Substitutions in a minibinder against an archaeal zinc beta-ribbon protein

The target is a PF0610-like rubredoxin-like zinc beta-ribbon domain-containing protein from a Candidatus Lokiarchaeota archaeon, possibly one domain of it: MNEFNKWKTRRERLLEILEIDGKIDDLKIIMREMEYPSKKSLILDIAHIAKSLVYKGKKIFVVPSSCGLCEYIFKQKGFKLKIPSKCPKCKGERILWPSIKIGE

The starting binder has 89 residues: MKKEYKKILEELVKVEKEFAEDYGADYFSEYYEFNVEKLDEESAKDIIDFADEILEAADEGLYSEKDKKSIEEVKKLREKLQKLLKENQ

Structure prediction before any mutation:
């Protein structure tokens, strides 16, 4: 990667991926591959991306987190991502992360 | 059932609804839905863990100045719950 590419932010690269693929199915993989330091930093970038997409006439759809043990589906409001560490129903800690996709 | 734990959880649910930022703050209402009839020591630990996740997110800048009072209230209720938990052990 040349010196010119150092000007692209991680958020800008994430937006490009979402616009090209139309979706991100595995946010845990994205967090690792793009070296996000925390769930919070990833959630914040996705929120900024969602607002940017609205100005382009596009919508974000969120497939909510769910419990990998009891299949409880966490409540989801708009593009607000929730990546909890524990299921409130069964107390299980195997949490399937949310996914996102764009549409019109 | 522990009335004190229930009261603190109900206050946390009210505080949760007052957050101005729409990121990641909906833990207490879901916990209430499934656990209010069966509150115990483990419930108190769960509620503290969720409160700590909110407080850590606040330290990382997820919330705005509009939520400063709500964050402080979560902290106060979390400390109150921790004291009650220690007294019952």

The target site is rich in lysine and combines a helix, bearing K40 and A47, with loops that include Y72, K75, K82, K86, P88 and K91. The binder meets it with its second and third helices and nearby loops. All structures and outcomes here come from computation, and none has been measured. Each mutant is made from the current lead, initially the starting binder, and compared with it. Substitutions always refer to the binder.

The first mutant is E30L, in helix 2. The glutamate hydrogen-bonds to target Y72 and the K75 backbone, pairs with K82 and rests against P88. The change is predicted to diminish binding. Leucine still touches Y72 and P88, but the polar links vanish and the binder shifts, suggesting that the carboxylate helps hold it in place.

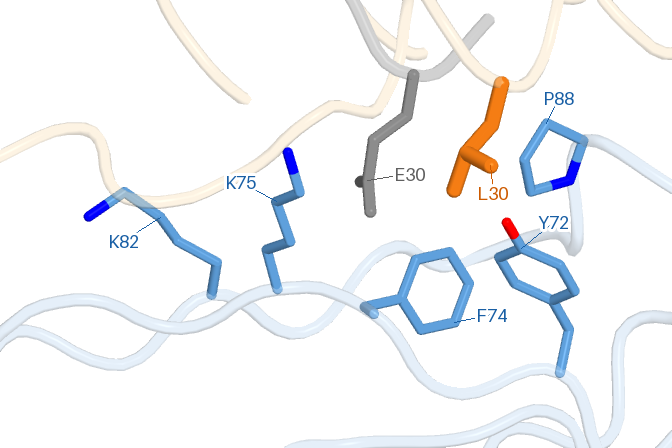
E30L beside target Y72, K75, K82 and P88, with the old side chain gray, the new one orange and target residues blue. The close-ups each come from a single predicted structure, whose polar contacts are dashed; the discussion ignores those that don't recur across predictions.

In Y23W+E33R, loop residue Y23 starts against target A47, and E33 in helix 2 forms a salt bridge with target K75. The pair is predicted to stabilize the complex and becomes the current lead. W23 lies against target I43, L44 and K80, while R33 finds no lasting partner. Binder D49 gains a salt bridge to target K86, though binder E30 loses its links to K75 and K82. The larger ring probably covers more nonpolar surface, but neither substitution is tested alone.

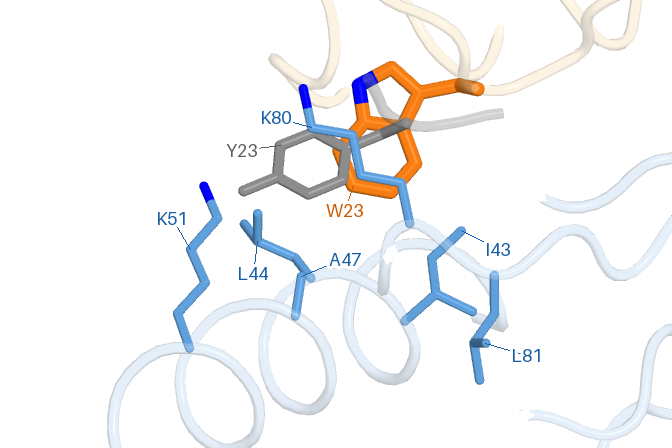
Y23W with target I43, L44, A47 and K80.

E21D+D46Y alters two salt bridges, from loop residue E21 to target K80 and from D46 in helix 3 to target K86. Predicted binding is greatly diminished. The shorter D21 no longer reaches a partner, and Y46 touches target P84 and K86 and hydrogen-bonds to the K86 backbone. These contacts apparently cannot replace the charge pairs.

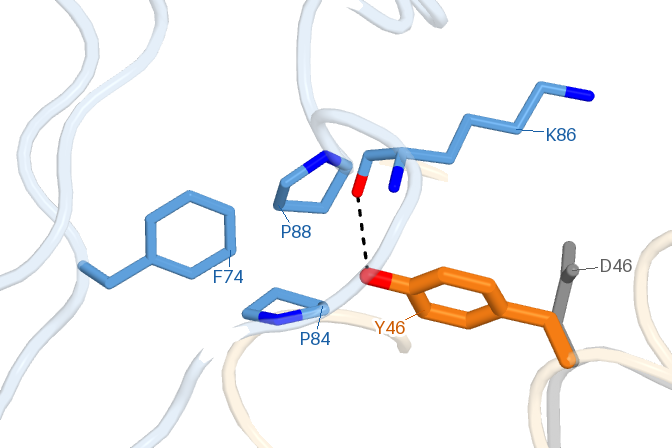
D46Y near target P84 and K86, with the old binder overlaid on the new pose.

A25Y+E53Y replaces a loop alanine that grazes target K82 and a helix 3 glutamate that contacts target P84 and hydrogen-bonds to S85. The complex is predicted to be strongly destabilized. Y25 reaches target F74, Q76 and K82, and Y53 also meets K82, but the S85 bonds disappear and binder W23 leaves target I43. The two rings may disturb the surrounding fit.

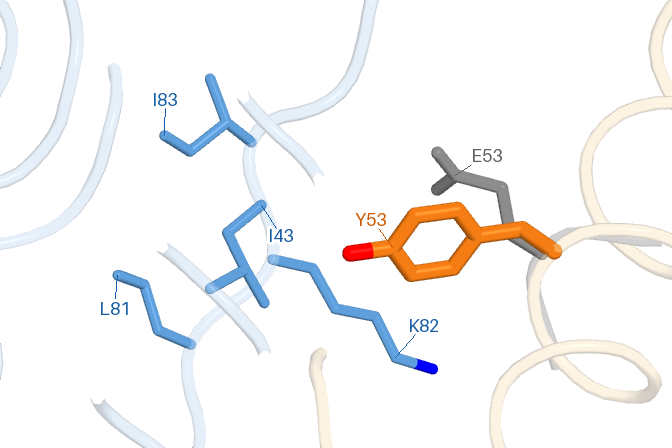
E53Y near target I43 and K82, with the old binder overlaid on the new pose.

E30L+F50Y changes the glutamate bonded to target Y72 and a helix 3 phenylalanine lying against target K86 and P88. The pair is predicted to diminish binding sharply. No reliable bound arrangement emerges. E30L was already unfavorable in the starting binder, so the added hydroxyl at position 50 need not be responsible.

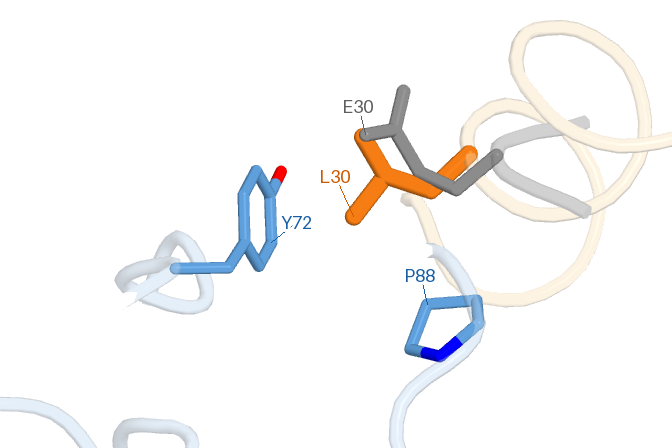
E30L with target Y72 and P88.

Next is E30V+D46K, where E30 bonds to target Y72 and D46 pairs with target K86. A large destabilization is predicted, and the binder's placement is uncertain. Valine cannot make the hydrogen bond, and lysine would put a positive charge near target K86 and K91, so either could contribute.

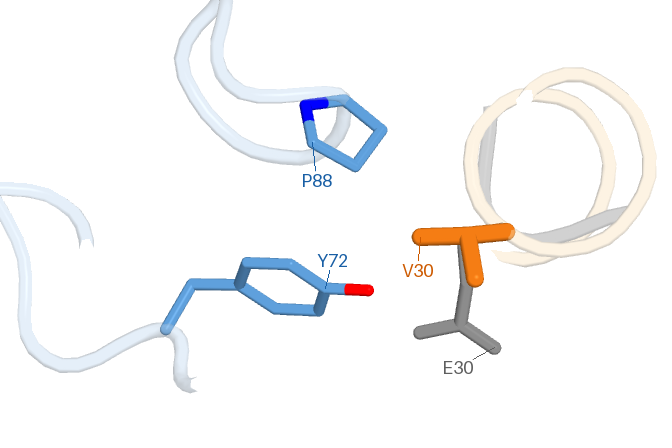
E30V modelled on the lead's pose, beside target Y72 and P88.

W23M+L62A involves two loop residues: W23 covers target I43, L44 and K80, and L62 touches target K40 and L44. This mutant is predicted to destabilize the complex severely. It has no dependable pose, plausibly because both smaller side chains withdraw cover from the same nonpolar patch.

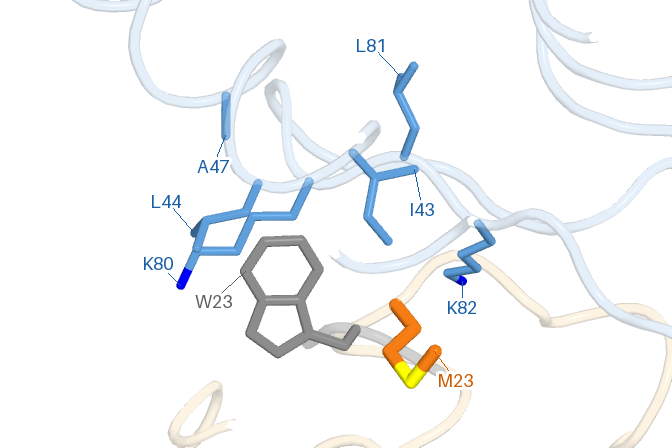
W23M modelled on the lead's pose, near target I43, L44 and K80.

In helix 3, A57W+E60A replaces an alanine with no regular target contact and a glutamate resting on target K40. Predicted binding is essentially unchanged, and the current lead stays. W57 meets target K40 and K82, and A60 still touches K40, while binder L62 loses it. This edge seems tolerant, although a gain and a loss could be cancelling.

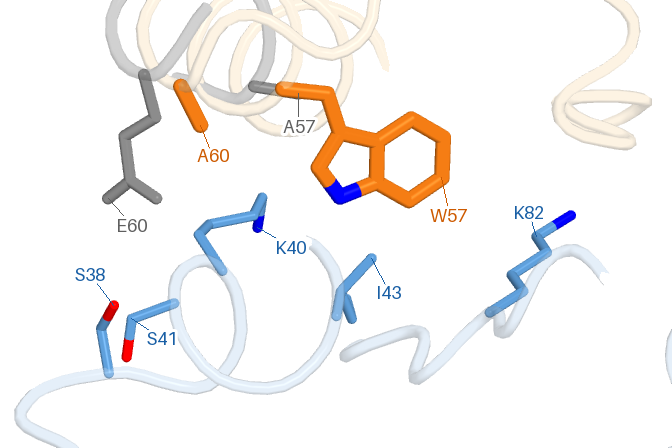
A57W+E60A around target S38, K40 and K82.

E53V acts alone on the glutamate that lies along target P84 and bonds to the side chain and backbone of S85. It is predicted to diminish binding greatly, leaving no trustworthy pose. Like tyrosine earlier, valine removes the carboxylate, which seems important here. Its branched side chain is also less suited to a helix.

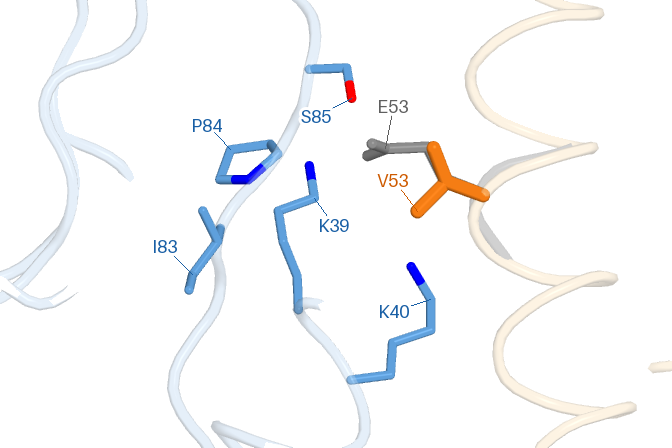
E53V modelled on the lead's pose, near target K40, P84 and S85.

D46E+D49S changes two helix 3 aspartates that both form salt bridges with target K86. The prediction is a much less stable complex. E46 keeps its bridge, S49 makes no consistent contact, and binder E30 and F50 both lose target P88. Removing one acid or lengthening the other may unsettle this loop's fit, even though binder E42 now pairs with K86.

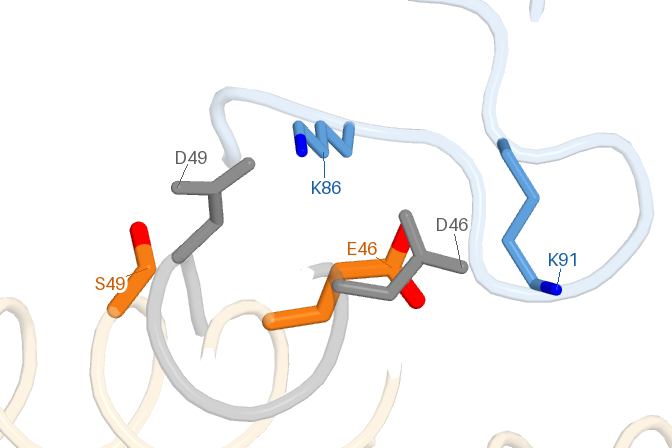
D46E+D49S with target K86 and K91.

W23Q+E56Y exchanges the tryptophan on target I43, L44 and K80 and a helix 3 glutamate without a settled partner. Binding is predicted to diminish steeply. The binder moves, placing Q23 against target F79 and Y56 against target K80, and binder E21 and E30 lose their links to K80 and Y72. This is consistent with the tryptophan anchoring the pose, though Y56 may share responsibility.

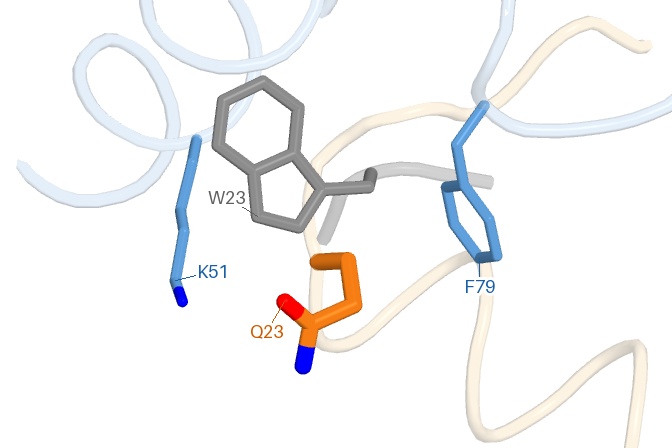
W23Q near target K51 and F79, with the old binder overlaid on the new pose.

E21T substitutes the loop glutamate paired with target K80. On its own, it is predicted to destabilize the complex substantially. Threonine only brushes K80, and a new bridge from binder E56 to target K40 does not compensate. Together with the earlier aspartate, this suggests that the position needs both charge and reach.

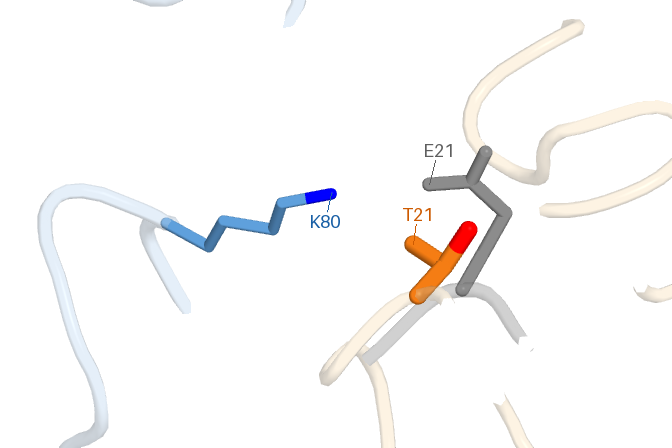
E21T beside target K80.

In D46Q+F50V, the original aspartate pairs with target K86 and the phenylalanine rests on K86 and P88. Predicted binding is heavily diminished. Q46 stays against target K86 and K91 without a salt bridge, and V50 has no stable contact. Lost charge and lost packing probably both matter.

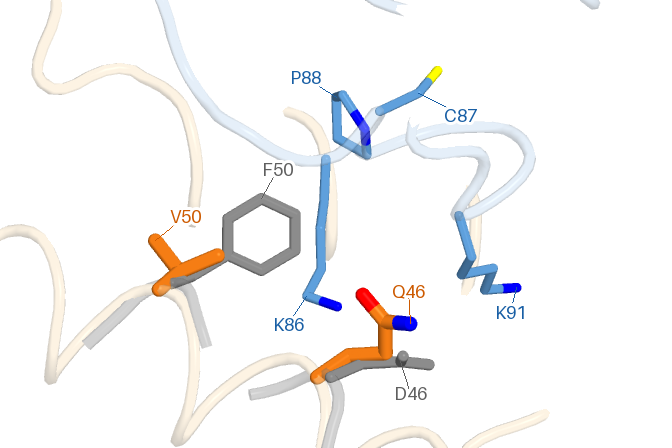
D46Q+F50V with target K86, P88 and K91.

A25I enlarges the loop alanine that just reaches target K82. The complex is predicted to be far less stable, and the binder has no well-defined position. So slight an original contact explains little, but this mutant and the one carrying tyrosine both suggest that the loop accommodates bulk poorly.

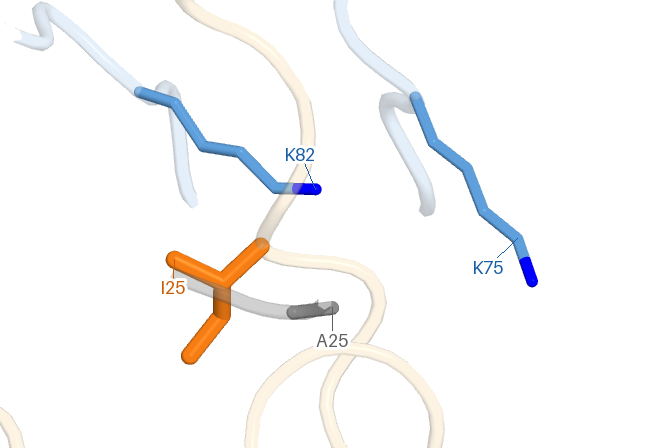
A25I modelled on the lead's pose, near target K75 and K82.

F50V now appears by itself, replacing the ring against target K86 and P88. It is predicted to diminish binding. Valine makes no lasting contact, and although binder Y27 reaches target P88, binder N35 loses its hydrogen bond to target K91. Valine seems to offer nothing in return for the ring. The larger loss with D46Q+F50V points to an added cost from D46Q.

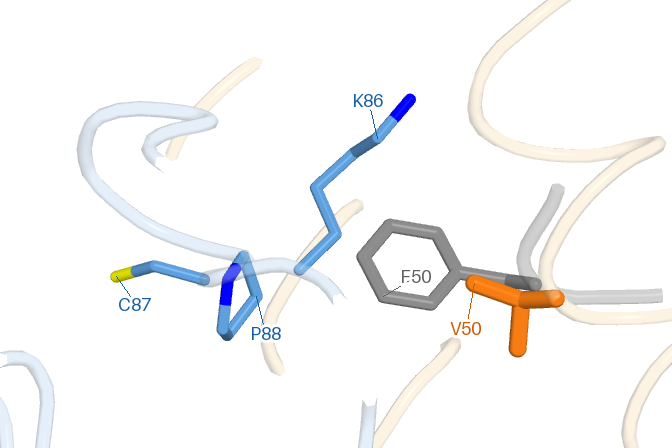
F50V with target K86, C87 and P88.

N35L changes a helix 2 asparagine that hydrogen-bonds to target K91 and the P88 backbone. Strong destabilization is predicted, with no convincing bound pose. Leucine is similar in size but cannot make either bond, so the amide is probably what counts.

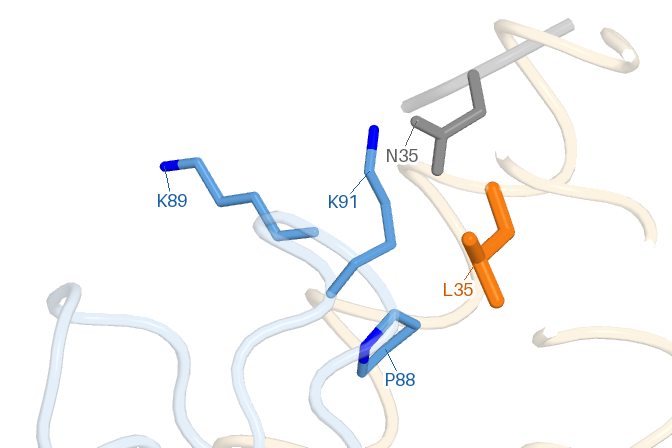
N35L modelled on the lead's pose, near target P88, K89 and K91.

Y27S+D46Y replaces a helix 2 tyrosine lying on target P84 and the aspartate paired with target K86. The combination is predicted to diminish binding drastically, and no pose is well supported. It removes an aromatic surface and a charge facing the same loop, and their effects cannot be separated.

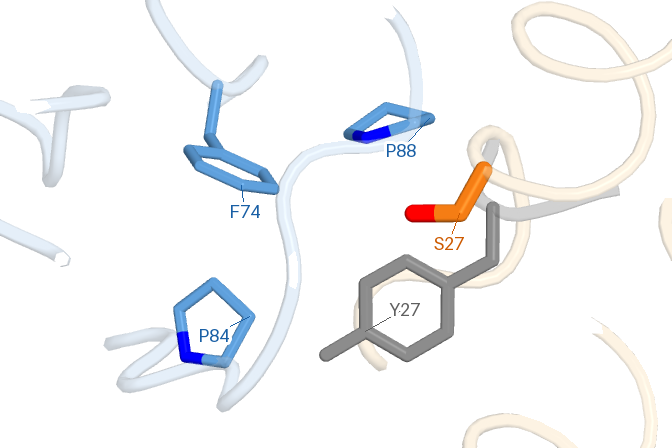
Y27S modelled on the lead's pose, near target F74, P84 and P88.

For E60I+L62A, the starting contacts are E60 on target K40 and L62 on target K40 and L44. This pair is predicted to destabilize the complex. I60 keeps K40, but A62 leaves both partners and only skims target K80. Since an earlier mutant tolerated losing E60, the shortened leucine is the likelier cause.

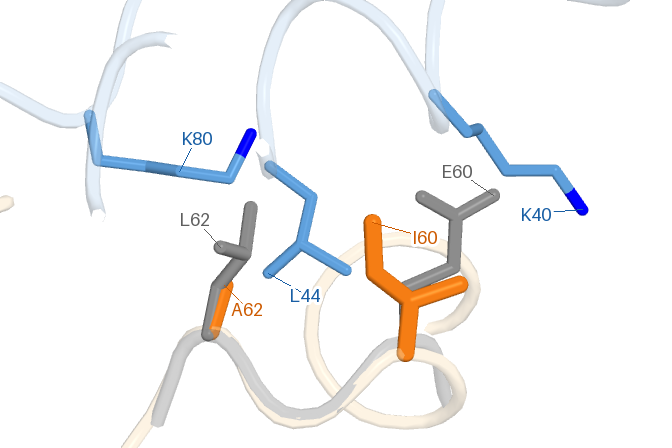
E60I+L62A near target K40, L44 and K80, with the old binder overlaid on the new pose.

F50E puts a glutamate in place of the phenylalanine on target K86 and P88. It is predicted to boost binding and becomes the current lead. E50 forms a salt bridge with target K82. Binder Y27 moves from target P84 to P88 and bonds to the K86 backbone, while binder Y31 takes over the hydrogen bond to target K91 from N35. Valine also let Y27 reach P88, so the new charge pair probably makes the difference.

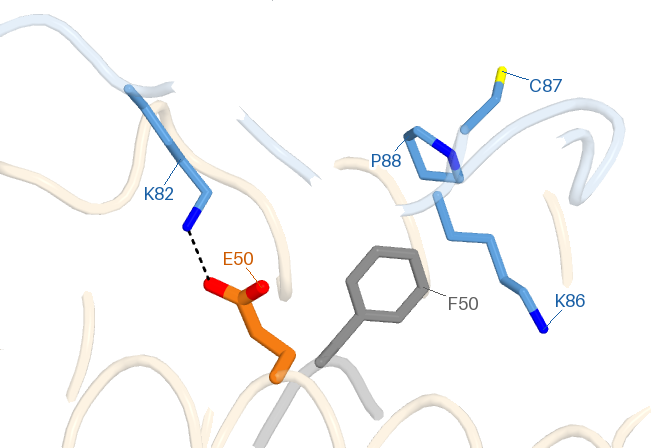
F50E with target K82, K86 and P88.

The best design overall carries Y23W+E33R+F50E. It has a confidently modelled interface and is predicted to bind far more strongly than the starting binder: MKKEYKKILEELVKVEKEFAEDWGADYFSEYYRFNVEKLDEESAKDIIDEADEILEAADEGLYSEKDKKSIEEVKKLREKLQKLLKENQ

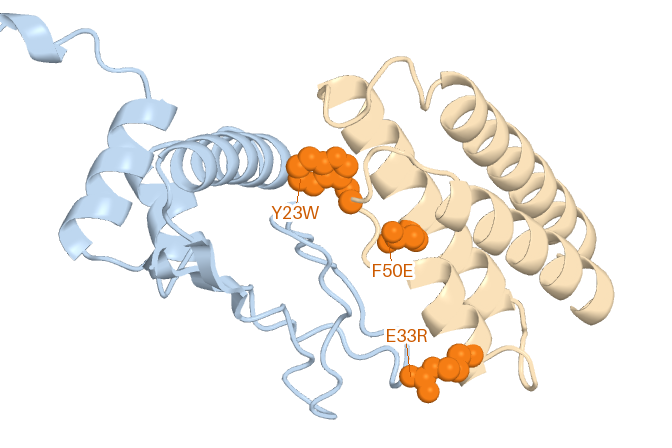
The final complex, with the target pale blue, the binder pale orange and the side chains changed by Y23W+E33R+F50E as orange spheres.

Against this target, the predictions favor acids that reach its lysines. In the final model, binder E21 pairs with target K80, D22 with K77, E30 with K75, D46 with K86 and K91, E50 with K82, and E53 and E56 with K40. Between these charges they favor nonpolar cover: binder W23 and L62 on the target helix around I43 and L44, and binder Y27, Y31 and F34 around target P88. Hydrogen bonds from binder E30 to target Y72 and from binder N35 to the target P88 backbone complete the fit.

The predictions argue against removing the acid at binder positions 21, 30, 46 or 53, adding bulk at 25, or making 35 nonpolar. Shrinking 23, 27 or 62 and replacing D49 also look unfavorable, though these were seen only in paired substitutions. Positions 57 and 60 appear more permissive. At position 50, an acid is favored over both phenylalanine and valine, so a nonpolar contact can be worth trading when a target lysine is within reach.